# Shaping a minibinder for a DUF2147 protein

The target is a DUF2147 domain-containing protein from Alphaproteobacteria, and the sequence used here may cover just one domain. The binding site lies mostly on beta strands, where hydrophobic side chains mix with polar groups.

Target sequence: MKTHTRLGRLALIAAIGLTNILPATASPEGTWEIESRDSRYAVSLCGDGTQLCAELIWLGNGADNEQNMPYLNTLLIDRASPTKPGEWQGKLHLFGQTADGTITQVSPDQITLRGCVALVLCKSYQMYRFAE

The starting design is a helical minibinder of 78 residues: MSAEEFRELMEKLMEVLENGKNVKEIIYQFLPLFFDENEFMRRLYEEFLELREKVSPEEMKAFMEEKMQAYLEELEAQ

In silico complex, binder last:
């Protein structure tokens, strides 16, 4: 019986949280809601398996209007490329237009989406994991 | 968005448009970033689309500055 591994965990009960902190490798995949709570996105790994896709899957709280509904079930992000752990870059597709996007998973339950035009005209959005 | 935040955004946009290059393309991509901030940005985008093929880049720049300045004054009056 390999009790060293189990005893190590038991002997580190006060540090069990350290052995469980590694969920920093948590997948970006799942359903995410924008901070304004009026749109939700299905985020997945796509393309070659390392790229990031995000599809607009829900509009509500006033955003389910004539101007926005044509974009329902279209991609906000199509195959953004990884640049470092937890970060992807690619084009953001907003109302038929594009911006330069950086997607950063800052925690298991929070993504920051940053869109820039002409390098310096930027806006950031927070997205939070949505429980279905 | 606060009046001060809007002023800074407007000034940054006008600076980017100063050289007159890609004016319409920049505005076309810029405005959708801010649709969640307020109804003004969405209304401005609709007006921009109406004028896009009818006015010069210089006329479009002037239009944008005029509309944004007027809205800034509304925000400051609140």
């Amino acid at each position: 019986m390999k009790t060293h591994t189990r005893l190590g965990r038991l002997a580190l009960i006060a540090a069990i949280g350290l052995t469980n902190i590694l969920p920093a490798t948590a997948s970006p995949e799942g359903t995410w809601e924008i901070e304004s709570r009026d749109s939700r996105y299905a985020v997945s790994l796509c393309g070659d398996g390392t790229q990031l896709c995000a599809e607009l899957i829900w509009l509500g709280n006033g955003a389910d209007n004539e101007q926005n509904m044509p974009y329902l079930n279209t991609l906000l992000i199509d195959r953004a490329s990884p640049t470092k752990p937890g970060e992807w870059q690619g084009k953001l597709h907003l109302f038929g237009q594009t911006a330069d996007g950086t997607i950063t998973q800052v925690s298991p339950d929070q993504i920051t989406l940053r869109g820039c035009v002409a390098l310096v005209l930027c806006k950031s959005y927070q997205m939070y994991r949505f429980a279905e | 968005m606060s009046a001060e935040e809007f002023r800074e955004l407007m000034e940054k946009l006008m600076e980017v448009l100063e050289n007159g290059k890609n004016v319409k393309e920049i505005i076309y991509q810029f405005l959708p970033l801010f649709f969640d901030e307020n109804e003004f940005m969405r209304r401005l985008y609709e007006e921009f689309l109406e004028l896009r093929e009818k006015v010069s880049p210089e006329e479009m720049k002037a239009f944008m500055e005029e509309k944004m300045q007027a809205y800034l004054e509304e925000l400051e009056a609140q």

The binder's first helix rests against target Leu121. Its second helix and the following loop meet target Phe95, Gln97, Val117, Lys123 and their neighbors. All structures and outcomes here are computed, and none has been confirmed by experiment. Each mutant is made from, and compared with, the best design so far, called the current lead.

## Glu46Gln

Binder Glu46, in the third helix, has no stable contact with the target. With glutamine in its place, the mutant is predicted to outperform the starting design and becomes the current lead.

Gln46 only grazes target Gln67. Elsewhere, binder Pro32 gains contact with target Phe95, while binder Tyr28 loses its hydrogen bond to target Gln97. Removing the charge may let the helices settle differently.

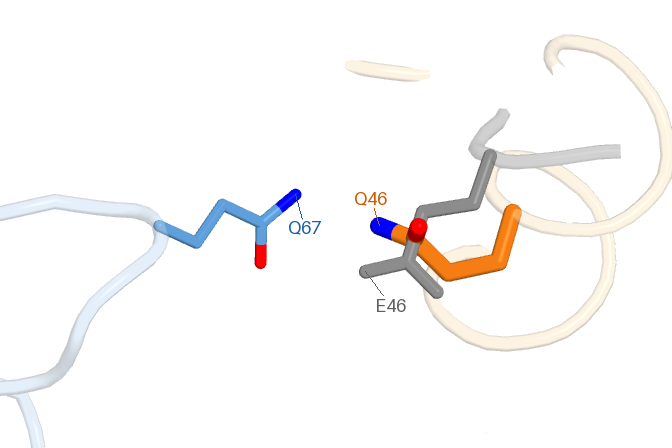
Glu46Gln near target Gln67, with the old side chain gray, the new one orange and the target residue blue. These views use one predicted model apiece and draw its polar contacts as dashes; the text counts only contacts that most of the models share.

## Phe35Asn

Binder Phe35, in the loop after the second helix, lies against target Gln67 and Phe95. With asparagine here, the interface is predicted to bind far worse.

The mutant has no reliable modelled position on the target. One plausible reason is that a polar amide pays a price for shedding water beside the ring of target Phe95.

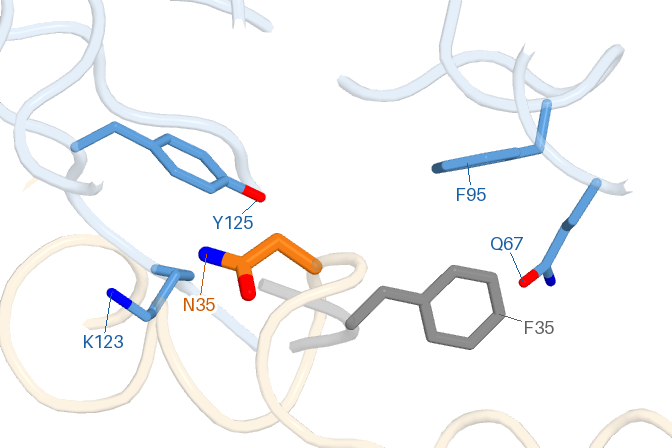
Phe35Asn laid onto the earlier design's pose, with target Gln67, Phe95, Lys123 and Tyr125.

## Leu33Lys

In the second helix, binder Leu33 sits over target Gly115 and makes a backbone hydrogen bond to target Tyr125. The predicted affinity of the lysine mutant comes out far behind the current lead.

No convincing complex emerges. Glycine has no side chain, so it probably leaves a hollow that leucine fills. Lysine would bury a positive charge there, close to target Lys123.

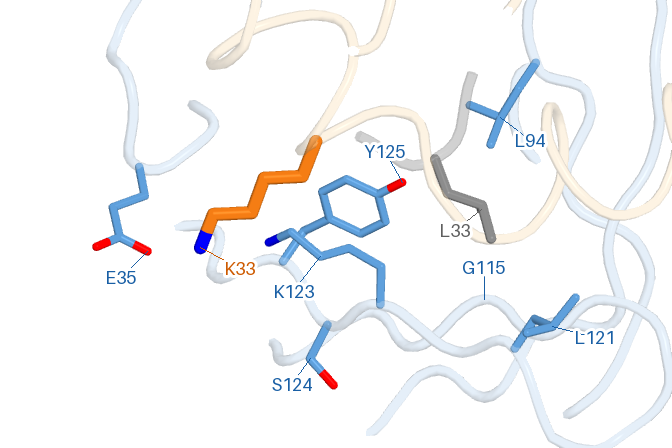
Leu33Lys laid onto the earlier design's pose, with target Glu35, Leu94, Gly115, Leu121, Lys123, Ser124 and Tyr125.

## Val16Leu

Binder Val16, in the first helix, touches target Leu121. Carrying leucine instead, the binder is expected to form a much weaker interaction than the current lead.

Its placement becomes uncertain. Both side chains are hydrophobic, so the likely problem is shape: leucine reaches farther and may not fit the available space.

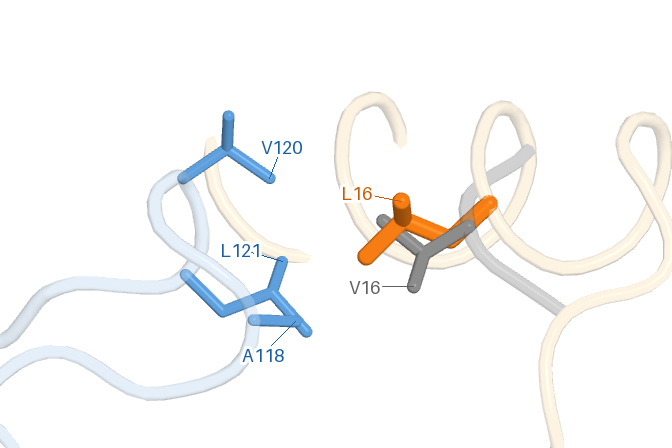
Val16Leu with target Ala118, Val120 and Leu121.

## Tyr28Arg

Binder Tyr28, in the second helix, leans on target Gln97. The arginine mutant is predicted to underperform the current lead.

Arg28 keeps that contact and adds a hydrogen bond to target Gln97, which binder Pro32 now touches too. These gains do not explain the decline, though the cost of partly burying a charge might.

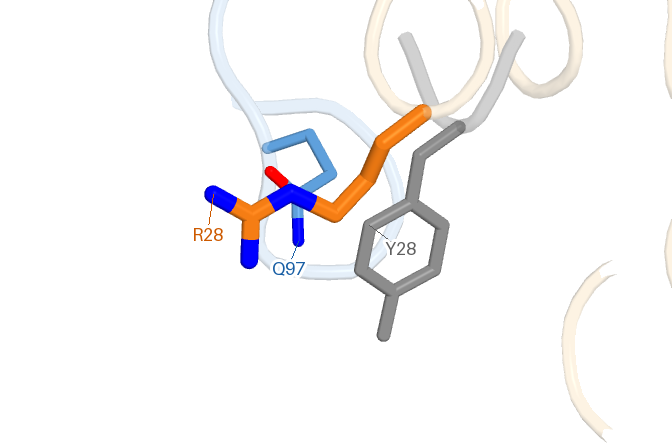
Tyr28Arg with target Gln97.

## Val16Lys

This change puts lysine where binder Val16 meets target Leu121. The modelled interface binds far worse than that of the current lead.

There is no dependable pose to inspect. Lysine is both longer than valine and charged, which probably suits a snug hydrophobic contact poorly.

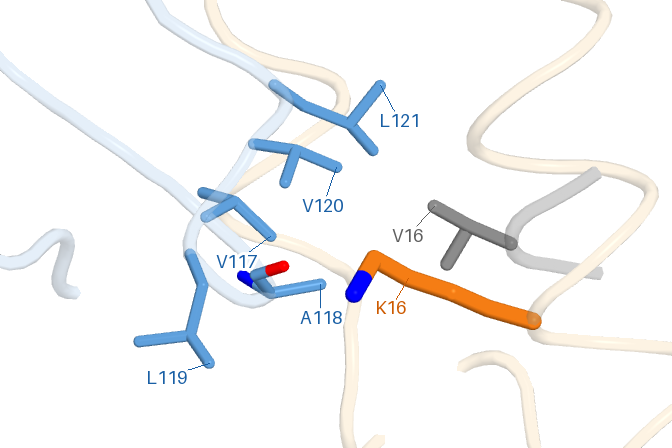
Val16Lys laid onto the earlier design's pose, with target Val117, Ala118, Leu119, Val120 and Leu121.

## Pro32Tyr

Binder Pro32, in the second helix, nestles against target Leu94 and Phe95. With tyrosine here, computed affinity comes out far behind the current lead.

Tyr32 touches the same residues, but its neighbors shift. Binder Leu33 leaves target Gly115, gaining contact with target Tyr125 and a backbone hydrogen bond to target Lys123. Binder Val16 trades target Leu121 for Ala118, and binder Phe35 loses target Phe95. The large ring appears to push the binder out of its seat.

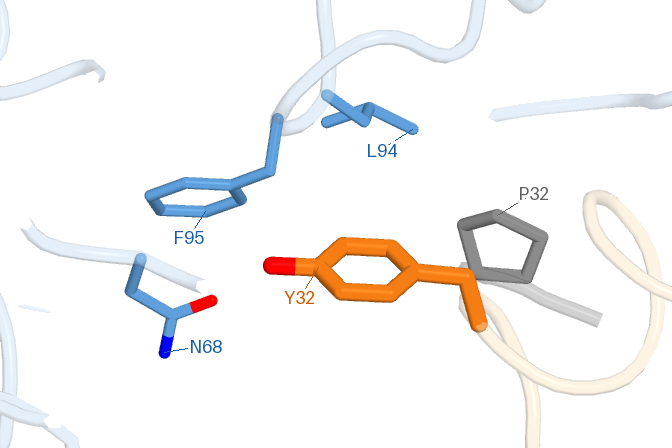
Pro32Tyr with target Asn68, Leu94 and Phe95.

## Leu33Glu

Glutamate replaces binder Leu33, which covers target Gly115 and has a backbone hydrogen bond to target Tyr125. Carrying this change, the binder forms a far weaker predicted interaction than the current lead.

It cannot be placed with confidence. Either charge now fares badly here, suggesting that the position needs a nonpolar side chain even with target Lys123 nearby.

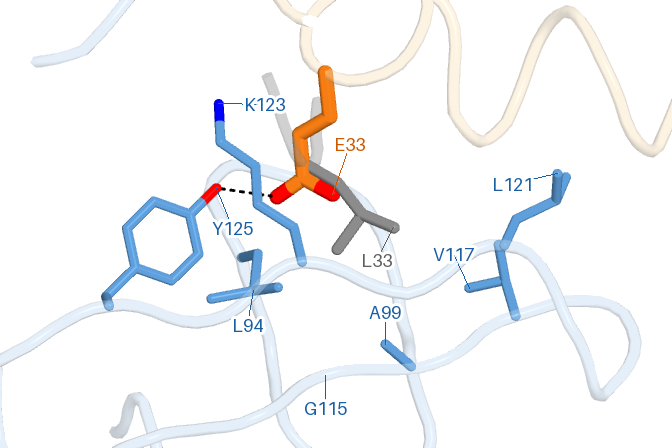
Leu33Glu with target Leu94, Ala99, Gly115, Val117, Leu121, Lys123 and Tyr125.

## Phe35Pro

Proline takes the place of binder Phe35, the loop residue touching target Gln67 and Phe95. This mutant is predicted to underperform the current lead by a wide margin.

The arrangement of the complex is unresolved. Proline restricts the backbone and removes its amide hydrogen, so it may distort the loop.

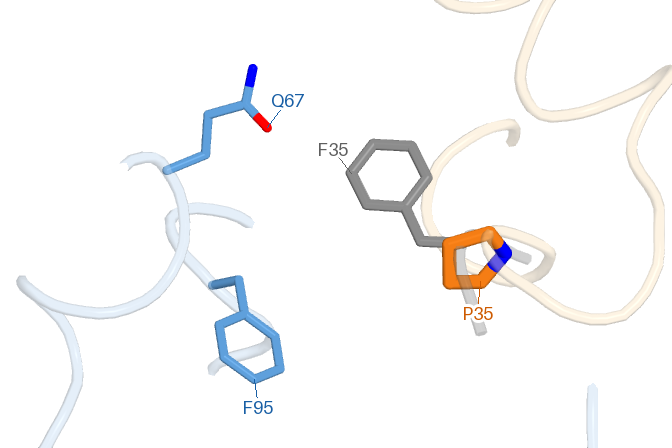
Phe35Pro with target Gln67 and Phe95.

## Leu13Arg

Binder Leu13, in the first helix, presses against target Leu121. For the arginine mutant, the interface is expected to bind much worse.

No trustworthy pose remains. A charged group probably disrupts the hydrophobic cluster around target Leu121, and could also disturb packing between the binder's own helices.

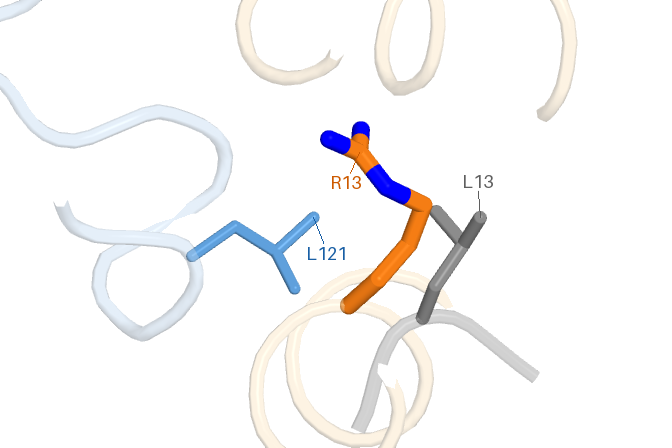
Leu13Arg laid onto the earlier design's pose, with target Leu121.

## Tyr28Met

Binder Tyr28, still resting on target Gln97, changes to methionine. Predicted affinity comes out ahead, so Tyr28Met joins Glu46Gln in the current lead.

Met28 touches the same target residue and no other contacts change, leaving the gain without an obvious cause. A flexible, uncharged side chain may fit along the glutamine more comfortably than a rigid ring or a charged arginine.

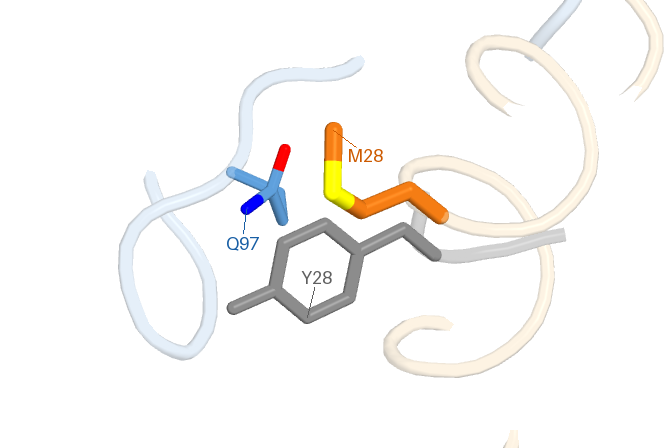
Tyr28Met with target Gln97.

## Tyr45Phe

Binder Tyr45, in the third helix, just brushes target Gln97. Carrying phenylalanine, the binder is predicted to interact far more weakly than the current lead.

Only a hydroxyl is removed, yet the pose becomes unreliable. So light a contact hardly accounts for this. The hydroxyl may supply a hydrogen bond that is not evident in the current lead's modelled interface.

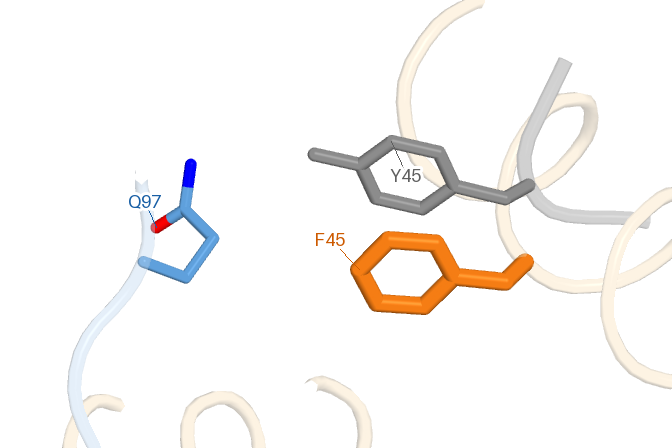
Tyr45Phe laid onto the earlier design's pose, with target Gln97.

## Pro32Ala

Binder Pro32 now contacts target Phe95 and Gln97. The alanine mutant is predicted to outperform the current lead and replaces it, keeping Glu46Gln and Tyr28Met.

Ala32 retains only the Gln97 contact, and binder Glu37 stops packing against target Lys123. However, binder Leu33 gains target Leu94, Cys116 and Cys122. Alanine is small and favors helices, so it probably lets its neighbor sink deeper, whereas bulky tyrosine displaces it.

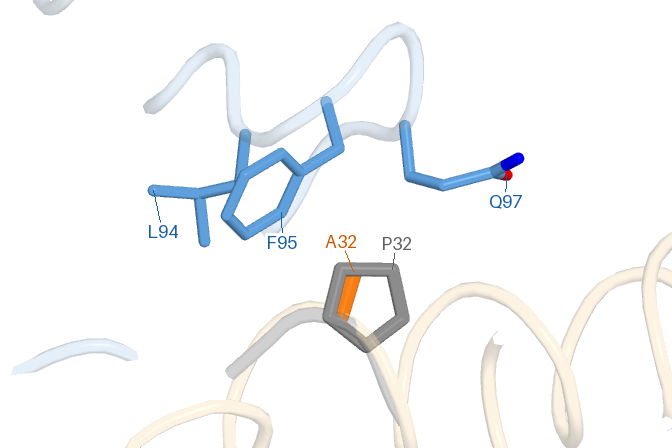
Pro32Ala with target Leu94, Phe95 and Gln97.

## Asp36Gly

Binder Asp36, in the loop, forms a salt bridge with target Lys123 in the starting design but has no lasting contact in the current lead. With glycine here, the modelled interface binds about the same, and the change is not kept.

Gly36 makes a backbone hydrogen bond to target Tyr125, and binder Glu37 again packs against target Lys123. Extra loop flexibility may offset these gains.

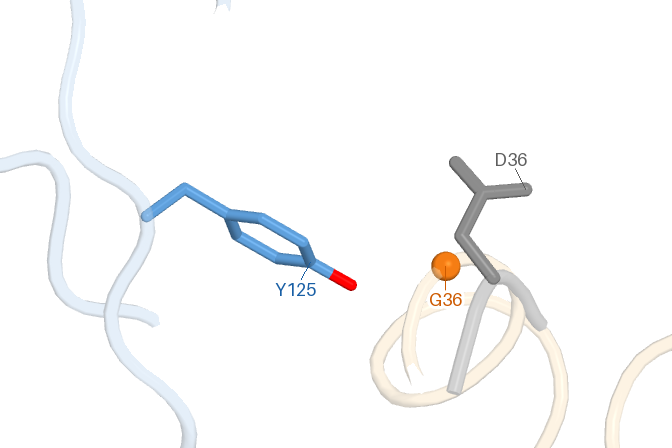
Asp36Gly with target Tyr125.

## Leu33Glu alongside Ala32

Binder Leu33 now touches target Leu94, Gly115, Cys116, Val117, Cys122 and Lys123, and keeps its backbone hydrogen bond to target Tyr125. With glutamate in this setting, predicted affinity comes out far behind the current lead.

Again the binder finds no clear position, probably because a carboxylate is costly to bury in this largely nonpolar hollow.

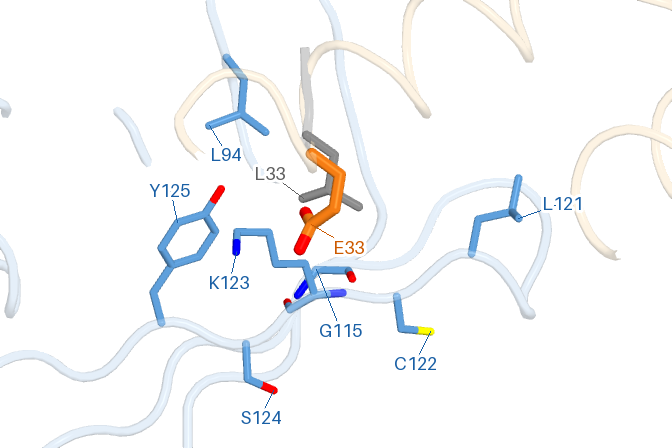
Leu33Glu laid onto the earlier design's pose, with target Leu94, Gly115, Leu121, Cys122, Lys123, Ser124 and Tyr125.

## Leu49Lys

Binder Leu49, in the third helix, makes no consistent target contact. Carrying lysine, the binder forms a predicted interaction that roughly matches that of the current lead, which stays in place.

Lys49 does not engage the target either, which likely explains why a charge is tolerated here.

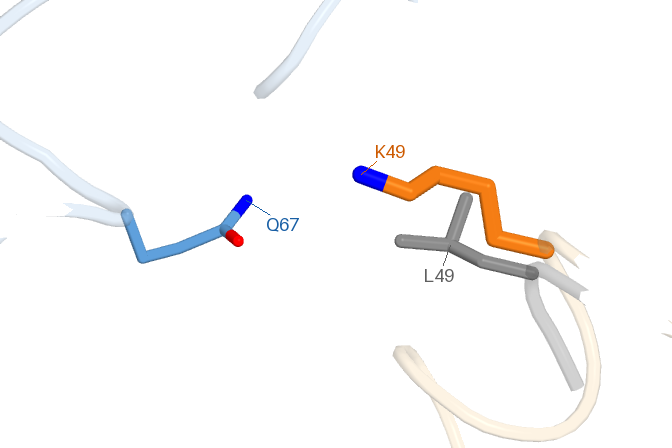
Leu49Lys with target Gln67.

## Val55Met

Binder Val55 lies in a loop away from the target. The methionine mutant is predicted to perform about as well as the current lead and is not carried forward.

Met55 also stays clear of the interface. Binder Ala32 gains contact with target Phe95, while binder Tyr45 loses a hydrogen bond that it makes to that residue's backbone in the current lead. These distant shifts may cancel or simply reflect variation between predictions.

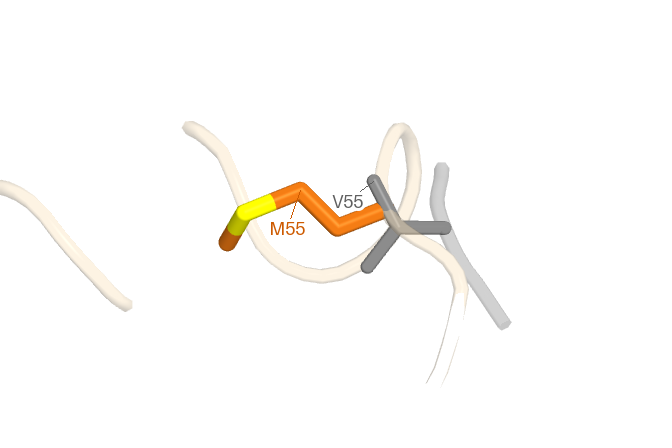
Val55Met, with no target residue close enough to draw.

## Phe35Ala

Alanine replaces binder Phe35, whose ring still meets target Gln67 and Phe95. The interface is predicted to bind about the same, so the current lead stands.

Ala35 keeps contact with target Phe95. Binder Leu33 and Phe34 lose target Cys122, but binder Asp36 gains a salt bridge to target Lys123, plus packing and a hydrogen bond with target Tyr125. The ring seems dispensable here. Asparagine and proline may therefore suffer from polarity and backbone strain, although both are tested in an earlier design.

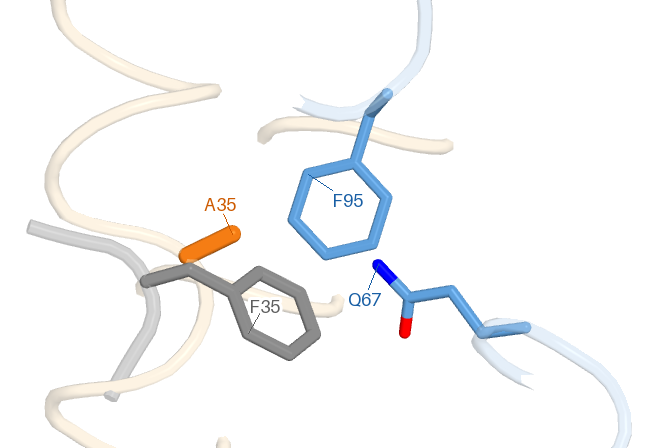
Phe35Ala with target Gln67 and Phe95.

## The design with Tyr28Met, Pro32Ala and Glu46Gln

The best design overall combines these three changes. It has a confidently modelled interface and is predicted to bind far better than the starting design.

Final sequence: MSAEEFRELMEKLMEVLENGKNVKEIIMQFLALFFDENEFMRRLYQEFLELREKVSPEEMKAFMEEKMQAYLEELEAQ

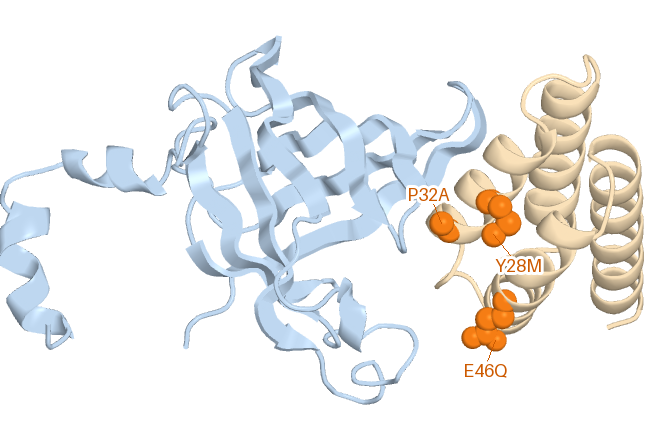
The whole final complex, with the target pale blue, the binder pale orange and the side chains that differ from the start as orange spheres.

## What this target wants from a binder

The predictions favor a hydrophobic anchor at binder position 33, where leucine lies over target Gly115 among Leu94, Cys116, Val117 and Cys122. Beside it, position 32 does best with small, helix-friendly alanine. At position 28, uncharged methionine suits target Gln97 better than tyrosine or arginine.

A second hydrophobic patch places binder Leu13 and Phe30 against target Leu121, with compact binder Val16 against target Ala118. Around target Phe95, the predictions favor phenylalanine or alanine at binder position 35 and tyrosine at 45, which hydrogen bonds to the Phe95 backbone in the final design. Neutral glutamine is preferred to glutamate at binder position 46. Binder Glu37 supplies a salt bridge to target Lys123, though no mutant tests its value.

The changes to avoid, on these predictions, are charges at binder positions 13, 16, 28 and 33, extra bulk at 16 and 32, asparagine or proline at 35, and loss of the hydroxyl at 45.